A nanobody against a peptidase-family protein from Oscillospiraceae

A surface that mixes greasy side chains, charged groups and exposed backbone sets a binder a difficult chemical problem. It must cover the hydrocarbon without stranding polar atoms, which need new partners once their water is stripped away. Our target, a peptidase S24/S26A/S26B/S26C domain-containing protein from Oscillospiraceae, offers such a surface across helix, strands and loops. Every structure and every effect on binding described here comes from computation, not experiment.

The target sequence, possibly one domain of the protein: MSEKVSLNDMAPVIRDALDNHGEVSFVSAGRSMLPLIRDRKDTITLVKPKKAIKPGDIVFYQRDNGQFVLHRVMFINSGAFVMRGDNQWDNEYNIRSDQIIGVLKSFERDGKVHNVTDSDYLMYVKFLSVIRFIRKTYYGFKSKVYKFVKYLVKR

The starting nanobody: EVQLQASGGGLVQPGGSLRLSCAASGISLAGGTMSWYRQAPGKQREVVATILGKDIEHYQDSVEGRFTISRDMAKNTVYLQMNSLKPEDTAVYFCNAFGFVDLKTHYWGQGTQVTVSS

This is the structural model for those sequences.
């Protein structure tokens, strides 16, 4: 069977649902937002963007190849969005505002709803930044210890 | 393994009704997107009706008011009730599941032929 039907067919459907119902909920797919949102376990709730999207927001968007993605806004550069999943190391550049379909409002895991305004969620976001700094410092220190041990062994 | 089994097509007169069924296995119908698509001879496959999440229904303009998508969670089955059928509705109808494994993969059922002859 021909696969001429693209993922683009779903974008208008999702946009209309957000326009008509204010929000859409579905089970998350993919591992890119681990550990926060689990693949095929947790339910996400999206809303239409009502105010300017800012760094730290989690957005649902469509790449030019038709793939749908749920990632965090890292920063905005000259009107284009830079995205990254919480479980990823590499940034995705040049995402346009017209590619953004919705913004994460909440997610449900283990029977509990977590809003992106909750203090524990905001703490998670802060820890994510701190963990990266700590990992950078740790690897720098580990490298210095390794060089020193190697120097001693040559003696 | 995800499998979708579509059925219920047939030959019907204009103004008639049919009910298509799509039984799913290997996935739960909760939380994802289930759709009916159709492909007429010489045309591209197009989305006709969709259920998003729990209760949100979306229809192509040409079928709104005539077609109703629904699902039965106990039977893990999606339906398309087609009323007031027109010759233009003649096509092979396919059910589709999206968003259950990743945001890229579509699962397709076998097509079921609907023919509306005047």
């Amino acid at each position: 069977m021909s696969e001429k039907v693209s993922l683009n067919d779903m974008a208008p459907v999702i946009r209309d649902a957000l326009d008509n119902h204010g929000e859409v909920s579905f089970v998350s797919a993919g591992r890119s937002m681990l550990p926060l949102i689990r693949d095929r376990k947790d339910t996400i709730t999206l809303v239409k963007p009502k105010k300017a999207i800012k760094p730290g927001d989690i957005v649902f968007y469509q790449r030019d190849n038709g793939q749908f993605v749920l990632h965090r806004v890292m920063f905005i550069n000259s009107g284009a969005f830079v995205m990254r999943g919480d479980n990823q190391w590499d940034n995705e550049y040049n995402i346009r505002s017209d590619q953004i379909i919705g913004v994460l409002k909440s997610f449900e895991r283990d029977g509990k709803v977590h809003n992106v305004t909750d203090s524990d969620y905001l703490m998670y976001v802060k820890f994510l930044s701190v963990i990266r700094f700590i990992r950078k410092t740790y690897y720098g220190f580990k490298s210095k210890v390794y060089k020193f041990v190697k120097y001693l062994v040559k003696r | 393994e995800v499998q979708l089994q579509a059925s219920g097509g047939g030959l019907v007169q204009p103004g008639g009704s049919l009910r298509l069924s799509c039984a799913a296995s290997g996935i739960s119908l909760a939380g994802g997107t289930m759709s009916w698509y159709r492909q007429a001879p010489g045309k591209q496959r197009e989305v006709v009706a969709t259920i998003l999440g729990k209760d949100i229904e979306h229809y192509q303009d040409s079928v709104e008011g005539r077609f109703t998508i629904s699902r039965d969670m106990a039977k893990n089955t999606v339906y398309l009730q087609m009323n007031s059928l027109k010759p233009e509705d003649t096509a092979v109808y396919f059910c589709n599941a999206f968003g259950f494994v990743d945001l890229k993969t579509h699962y397709w059922g076998q097509g079921t032929q609907v023919t509306v002859s005047s």

Residues are numbered sequentially along each chain, not by an antibody scheme. In the starting model, the binder's CDR2 loop lies against the target helix bearing Val13, Ile14 and Asp16, CDR1 hydrogen-bonds to a target strand, and CDR3 reaches target Phe68. Each round tests a mutation on the baseline, the best design so far.

We begin with Ile56Lys in CDR2, where the isoleucine rests against target His21 and Val24. My guess from the prediction is that this greatly weakens binding. The variant has no reliable placement on the target, so there are no new contacts to read. Probably a flexible, charged chain is a poor substitute for compact hydrocarbon beside a valine. We keep Ile56.

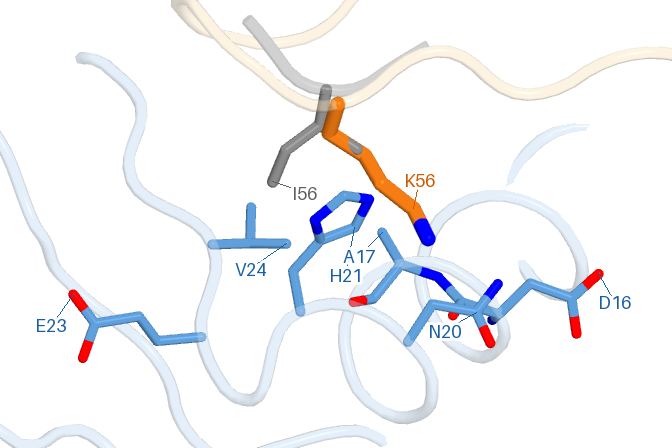
Ile56Lys overlaid on the baseline pose near target His21, Glu23 and Val24, with the old side chain gray, the new one orange and target residues blue. The close-ups each come from a single predicted structure, whose polar contacts are dashed; the text goes by what most predictions agree on, which may be fewer bonds.

Round two is Gly53Ala, at a CDR2 glycine that only grazes target Ser25. Consider this one added methyl group, which is predicted to worsen binding. Again the model cannot settle on a pose. Glycine allows close approach and backbone angles that other residues resist, and either could matter here. Gly53 stays.

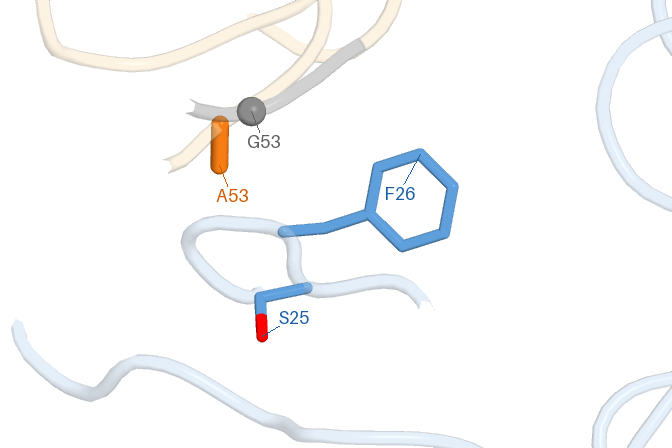
Gly53Ala beside target Ser25 and Phe26.

Next is Phe98Arg in CDR3, where the ring packs against target Phe68. In this binder, the mutation reduces predicted binding. No dependable complex emerges. The likely cost is trading a contact between nonpolar rings for a charge that prefers water, and the baseline is unchanged.

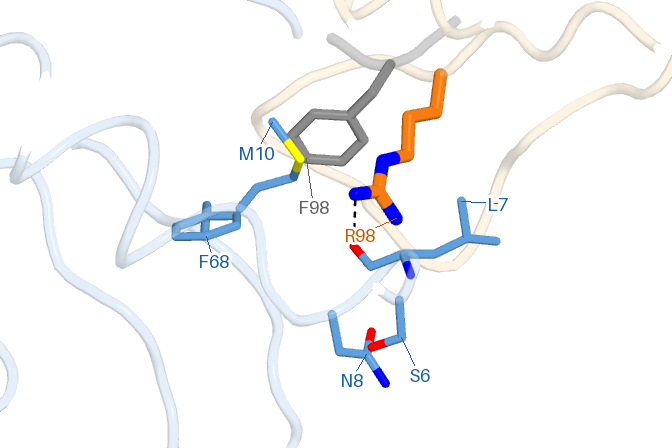
Phe98Arg with target Asn8, Met10 and Phe68.

Leu52Thr alters a CDR2 residue that sits on Val13 and Ile14 of the target helix. I expect from the model that it weakens binding severely. The variant finds no convincing pose. Threonine is shorter and carries a hydroxyl, so it presumably covers this oily patch poorly. The mutation is dropped.

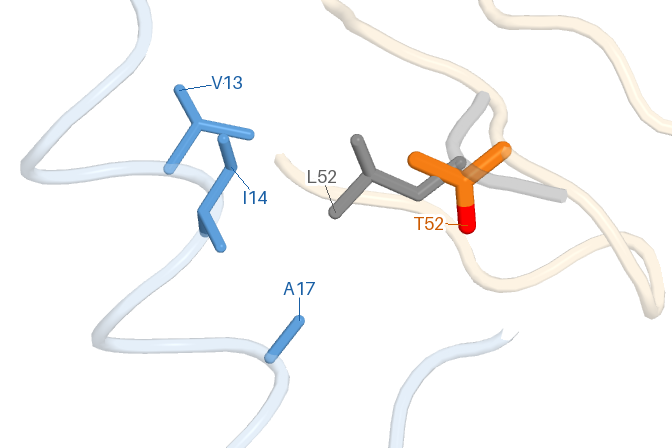
Leu52Thr overlaid on the baseline pose, with target Val13, Ile14 and Ala17.

Round five tries Gly31Arg in CDR1, where the glycine's backbone hydrogen-bonds to the backbone of target Val27. Here the computed tendency is toward worse binding. The placement becomes uncertain. Arginine has the same backbone groups, but its bulk or its more restricted conformation may keep them from reaching the strand. We retain Gly31.

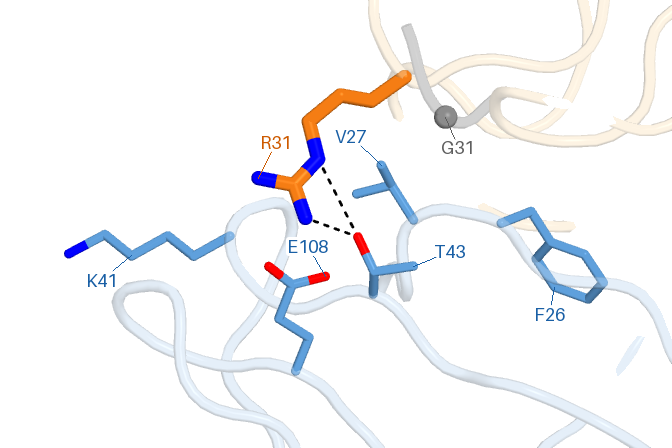
Gly31Arg near target Phe26, Val27 and Glu108.

Leu52Phe returns to the leucine lying on target Val13 and Ile14. In this binder, the change boosts predicted binding. The ring packs against Ile14, Ala17 and Val24, spanning the target's helix and strand. Its neighbors engage too: binder Gly53 forms a backbone-to-backbone hydrogen bond with target Ser25, while binder Lys54 leans on Ser25 and hydrogen-bonds to target Thr45. A larger nonpolar group seems to fill the space better and seat the loop along the strand. Leu52Phe enters the baseline.

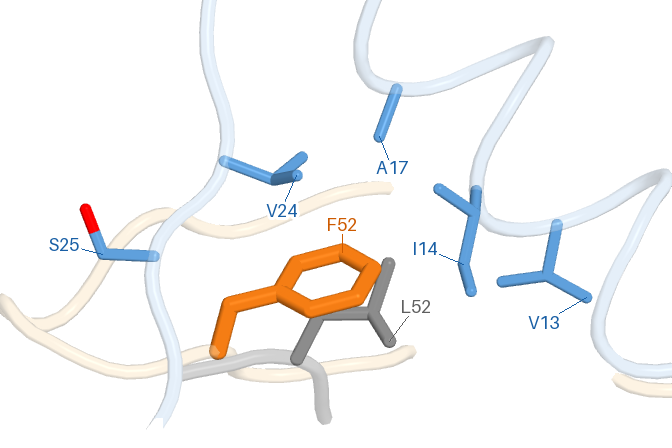
Leu52Phe among target Val13, Ile14, Ala17, Val24 and Ser25.

His106Asn changes a CDR3 histidine that, in this baseline, touches target Met10. My reading of the prediction is that binding stays about the same. The asparagine makes no lasting contact, and the pose shifts. Binder Lys54 gives up target Ser25 and Thr45 for a salt bridge with target Glu23, which binder Ile56 no longer packs against. The gains and losses may roughly cancel, and His106 remains.

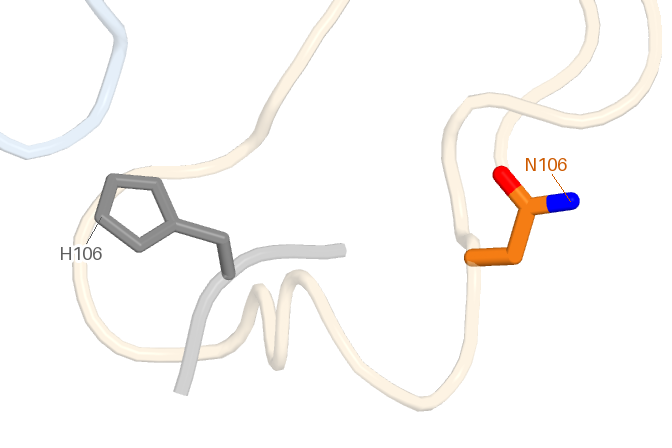
His106Asn, with the earlier binder overlaid on the new pose and no target residue near enough to draw.

Back in CDR2, His58Asn replaces a ring that now rests on target Asp16 and Ala17. Consider the smaller amide, which is predicted to improve binding. Asn58 hydrogen-bonds to target Asp16, Asn20 and His21 and packs against Ala17 and His21, although the bond from binder Lys54 to target Thr45 disappears. An amide both donates and accepts hydrogen bonds, which probably suits this polar end of the helix. The baseline becomes Leu52Phe/His58Asn.

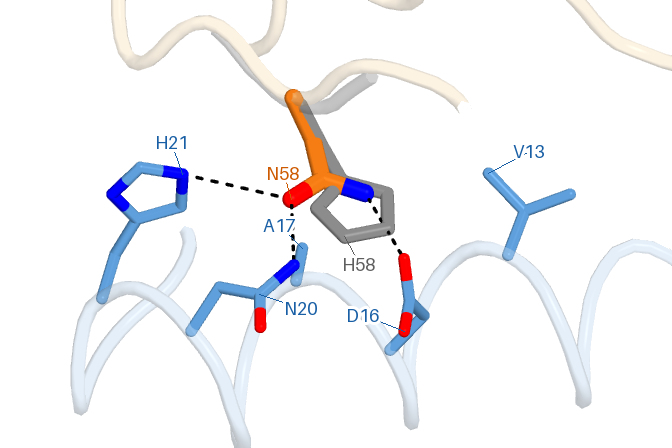
His58Asn with target Asp16, Ala17, Asn20 and His21.

Round nine is Thr105Asp, at a CDR3 position with no consistent contact with the target. In this binder, it lowers predicted binding. The aspartate finds no partner either, but the pose moves, parting binder Ile56 from target Val24 and binder Leu103 from target Phe68. The new charge may disturb the loop, though the local contacts offer no explanation. We keep the threonine.

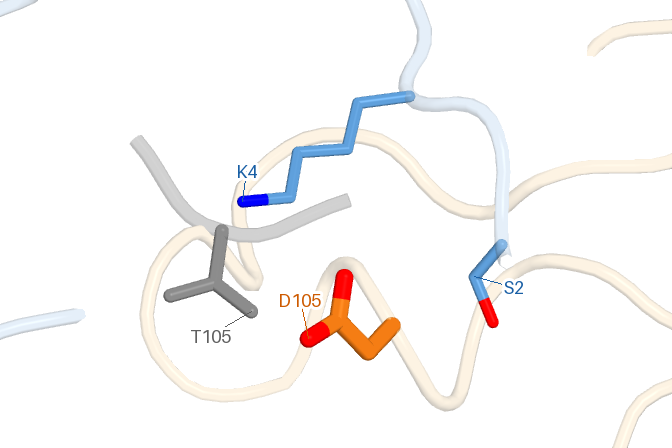
Thr105Asp near target Ser2 and Lys4, with the earlier binder overlaid on the new pose.

Phe52Tyr adds a hydroxyl to the ring now nestled among target Val13, Ile14, Ala17 and Val24. My guess, going by the model, is that binding weakens drastically. No trustworthy pose remains. The hydroxyl probably either crowds the pocket or is buried without a partner. With the threonine result, this suggests that position 52 needs a wholly nonpolar side chain, and Phe52 stays.

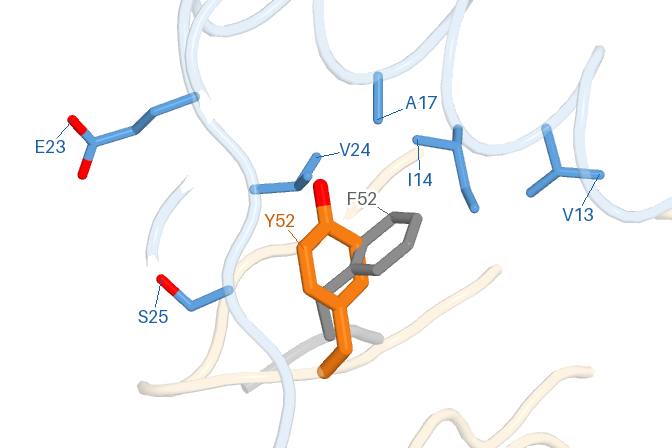
Phe52Tyr overlaid on the baseline pose, with target Val13, Ile14, Ala17 and Val24.

Phe100Ile affects a CDR3 residue that just brushes target Arg40. Consider this swap, which tends toward better binding in the prediction. The isoleucine likewise only skims Arg40. Elsewhere, binder Lys54 regains its hydrogen bond to target Thr45, and framework Val47 loses touch with target Val13. These contacts do not clearly explain the gain, which may come through the shape of the loop. We carry Leu52Phe/His58Asn/Phe100Ile forward.

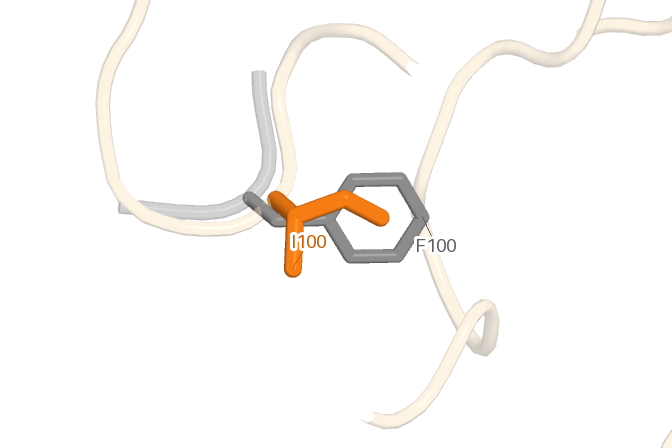
Phe100Ile, with no target residue near enough to draw.

Lys104Glu reverses the charge of a CDR3 residue that has no stable partner on the target in this baseline. In this binder, it sharply reduces predicted binding. Glu104 also lacks a partner, and the nanobody repositions. Salt bridges form from binder Arg45 to target Glu3 and from binder Lys54 to target Glu23. However, Arg45 leaves target Leu7, binder Ile56 leaves target Val24, and binder Asn58, while newly packing on target Asp16, loses its hydrogen bond to His21. Exposed salt bridges often repay little, since water competes for the charges, and these apparently cannot offset the losses. Lys104 is kept.

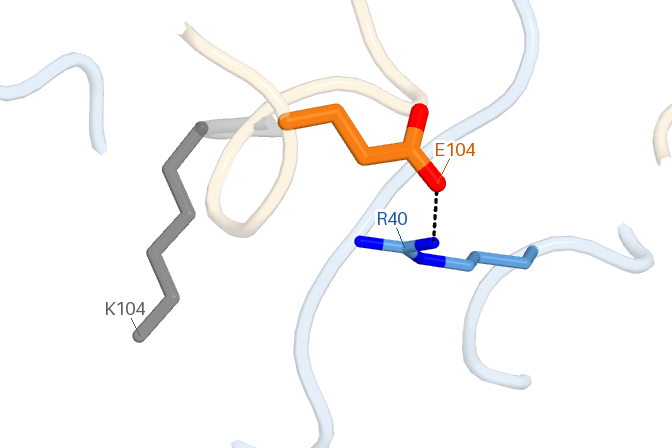
Lys104Glu near target Arg40, with the earlier binder overlaid on the new pose.

Leu103Met tests the CDR3 leucine lodged against an aromatic cluster, target Phe26, Phe60 and Phe68. I expect from the computation that binding is essentially unchanged. Methionine keeps Phe26 and Phe60 but lets go of Phe68, while binder Val47 recovers its contact with target Val13. A flexible nonpolar chain seems able to do much the same job. With no clear gain, the leucine stays.

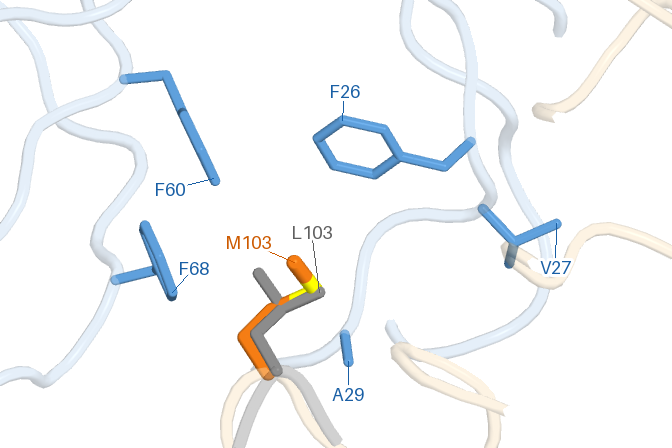
Leu103Met with target Phe26, Phe60 and Phe68.

Leu103Ile puts an isomer in place of the same leucine, with its contacts to target Phe26, Phe60 and Phe68. Consider this small rearrangement, which is predicted to worsen binding greatly. Ile103 has no sustained contact with the target. In the altered pose, binder Val101 meets target Ala29 and Lys54 pairs with target Glu23, but binder Arg45 and Ile56 lose target Leu7 and Val24. Unlike leucine and methionine, isoleucine branches right beside the backbone, which likely limits its reach or reshapes the loop. The baseline stands.

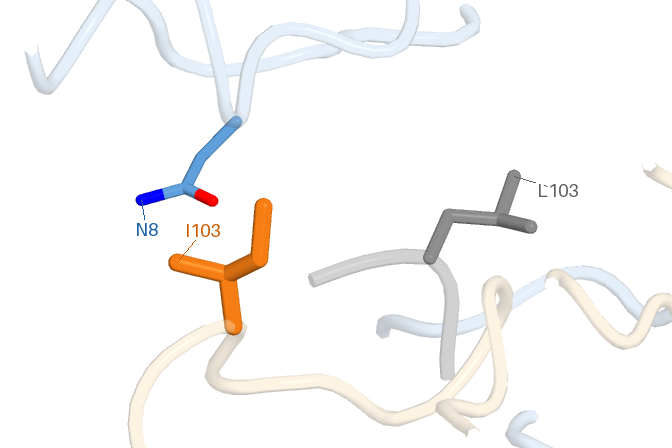
Leu103Ile near target Asn8, with the earlier binder overlaid on the new pose.

Gly99Thr adds a side chain where CDR3 lightly touches target Val27. In this binder, it cuts predicted binding heavily. The threonine holds no contact of its own, and the complex rearranges. Framework Trp108 picks up target Asn8, but binder Ile56, Asn58 and Leu103 lose their packing on target Val24, His21 and Phe26, respectively. The loop may need glycine's small size or backbone freedom, so we leave Gly99 in place.

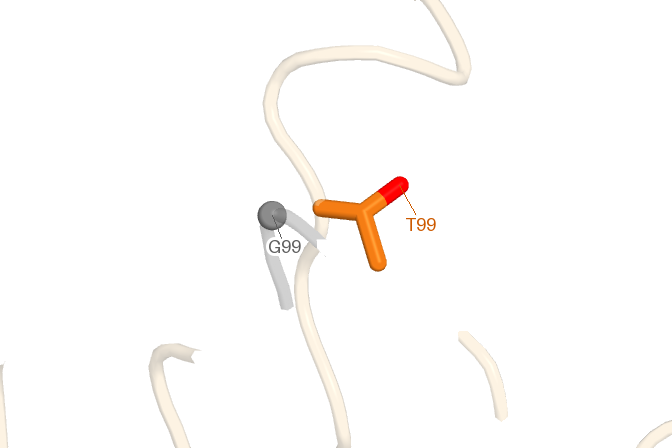
Gly99Thr, with no target residue near enough to draw.

Phe98Ile revisits the CDR3 ring, which now packs against target Met10 and Phe68. My guess from the prediction is that it weakens binding by a large margin. Isoleucine keeps Met10 but misses Phe68. The pose slips, and although binder Lys104 gains target Gln67, CDR2 loses its contacts from Phe52 to target Val13 and Ile56 to target Val24, along with the hydrogen bond from Asn58 to target His21. Since arginine also fares poorly here, the ring's shape and reach probably matter as well as its nonpolar character. Phe98 stays.

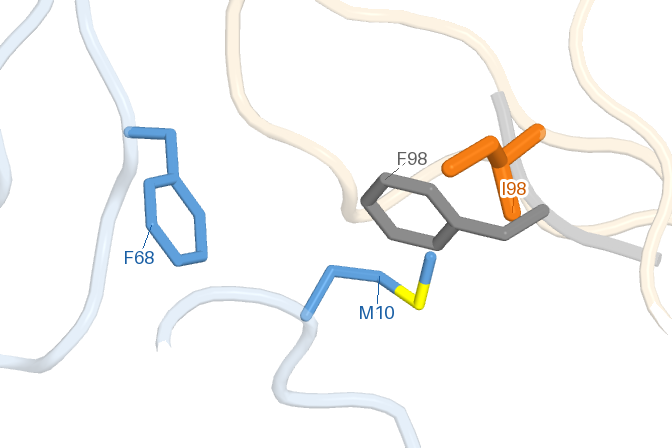
Phe98Ile with target Met10 and Phe68.

The best design overall is Leu52Phe/His58Asn/Phe100Ile. Its interface is modelled with confidence, and it is predicted to bind far better than the starting nanobody.

Its sequence: EVQLQASGGGLVQPGGSLRLSCAASGISLAGGTMSWYRQAPGKQREVVATIFGKDIENYQDSVEGRFTISRDMAKNTVYLQMNSLKPEDTAVYFCNAFGIVDLKTHYWGQGTQVTVSS

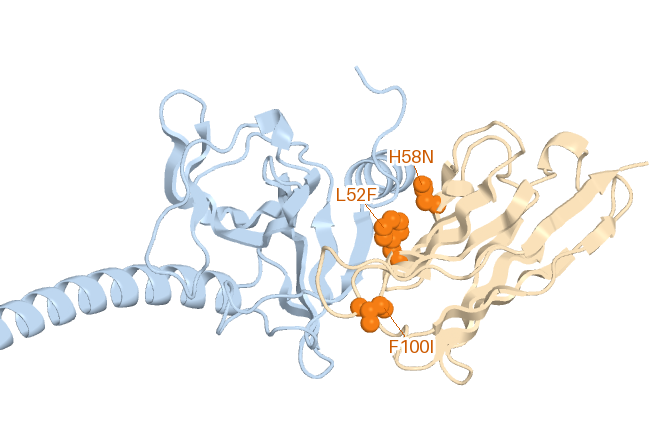
The whole final complex, with the target pale blue, the binder pale orange and side chains that differ from the start shown as orange spheres.

The predictions favor a binder that covers two hydrophobic patches on this target. At the first, formed by target Val13, Ile14, Ala17 and Val24, they favor phenylalanine at binder position 52, flanked by nonpolar Ile56. At the second, they favor an aromatic ring at binder position 98 against target Met10 and Phe68, and leucine or methionine at 103 against target Phe26 and Phe60. Polar contacts complete the fit: a small amide at binder position 58 serves target Asp16, Asn20 and His21, and the backbones of binder Gly31 and Gly53 pair with the target strand at Val27 and Ser25. Isoleucine is preferred to phenylalanine at binder position 100, for reasons that remain unclear.

The same predictions argue against a hydroxyl at binder position 52, positive charge at 56 or 98, isoleucine at 98 or 103, and acidic residues at 104 or 105. They also favor keeping the glycines at 31, 53 and 99, where even a residue with little direct contact may decide whether its neighbors reach the target.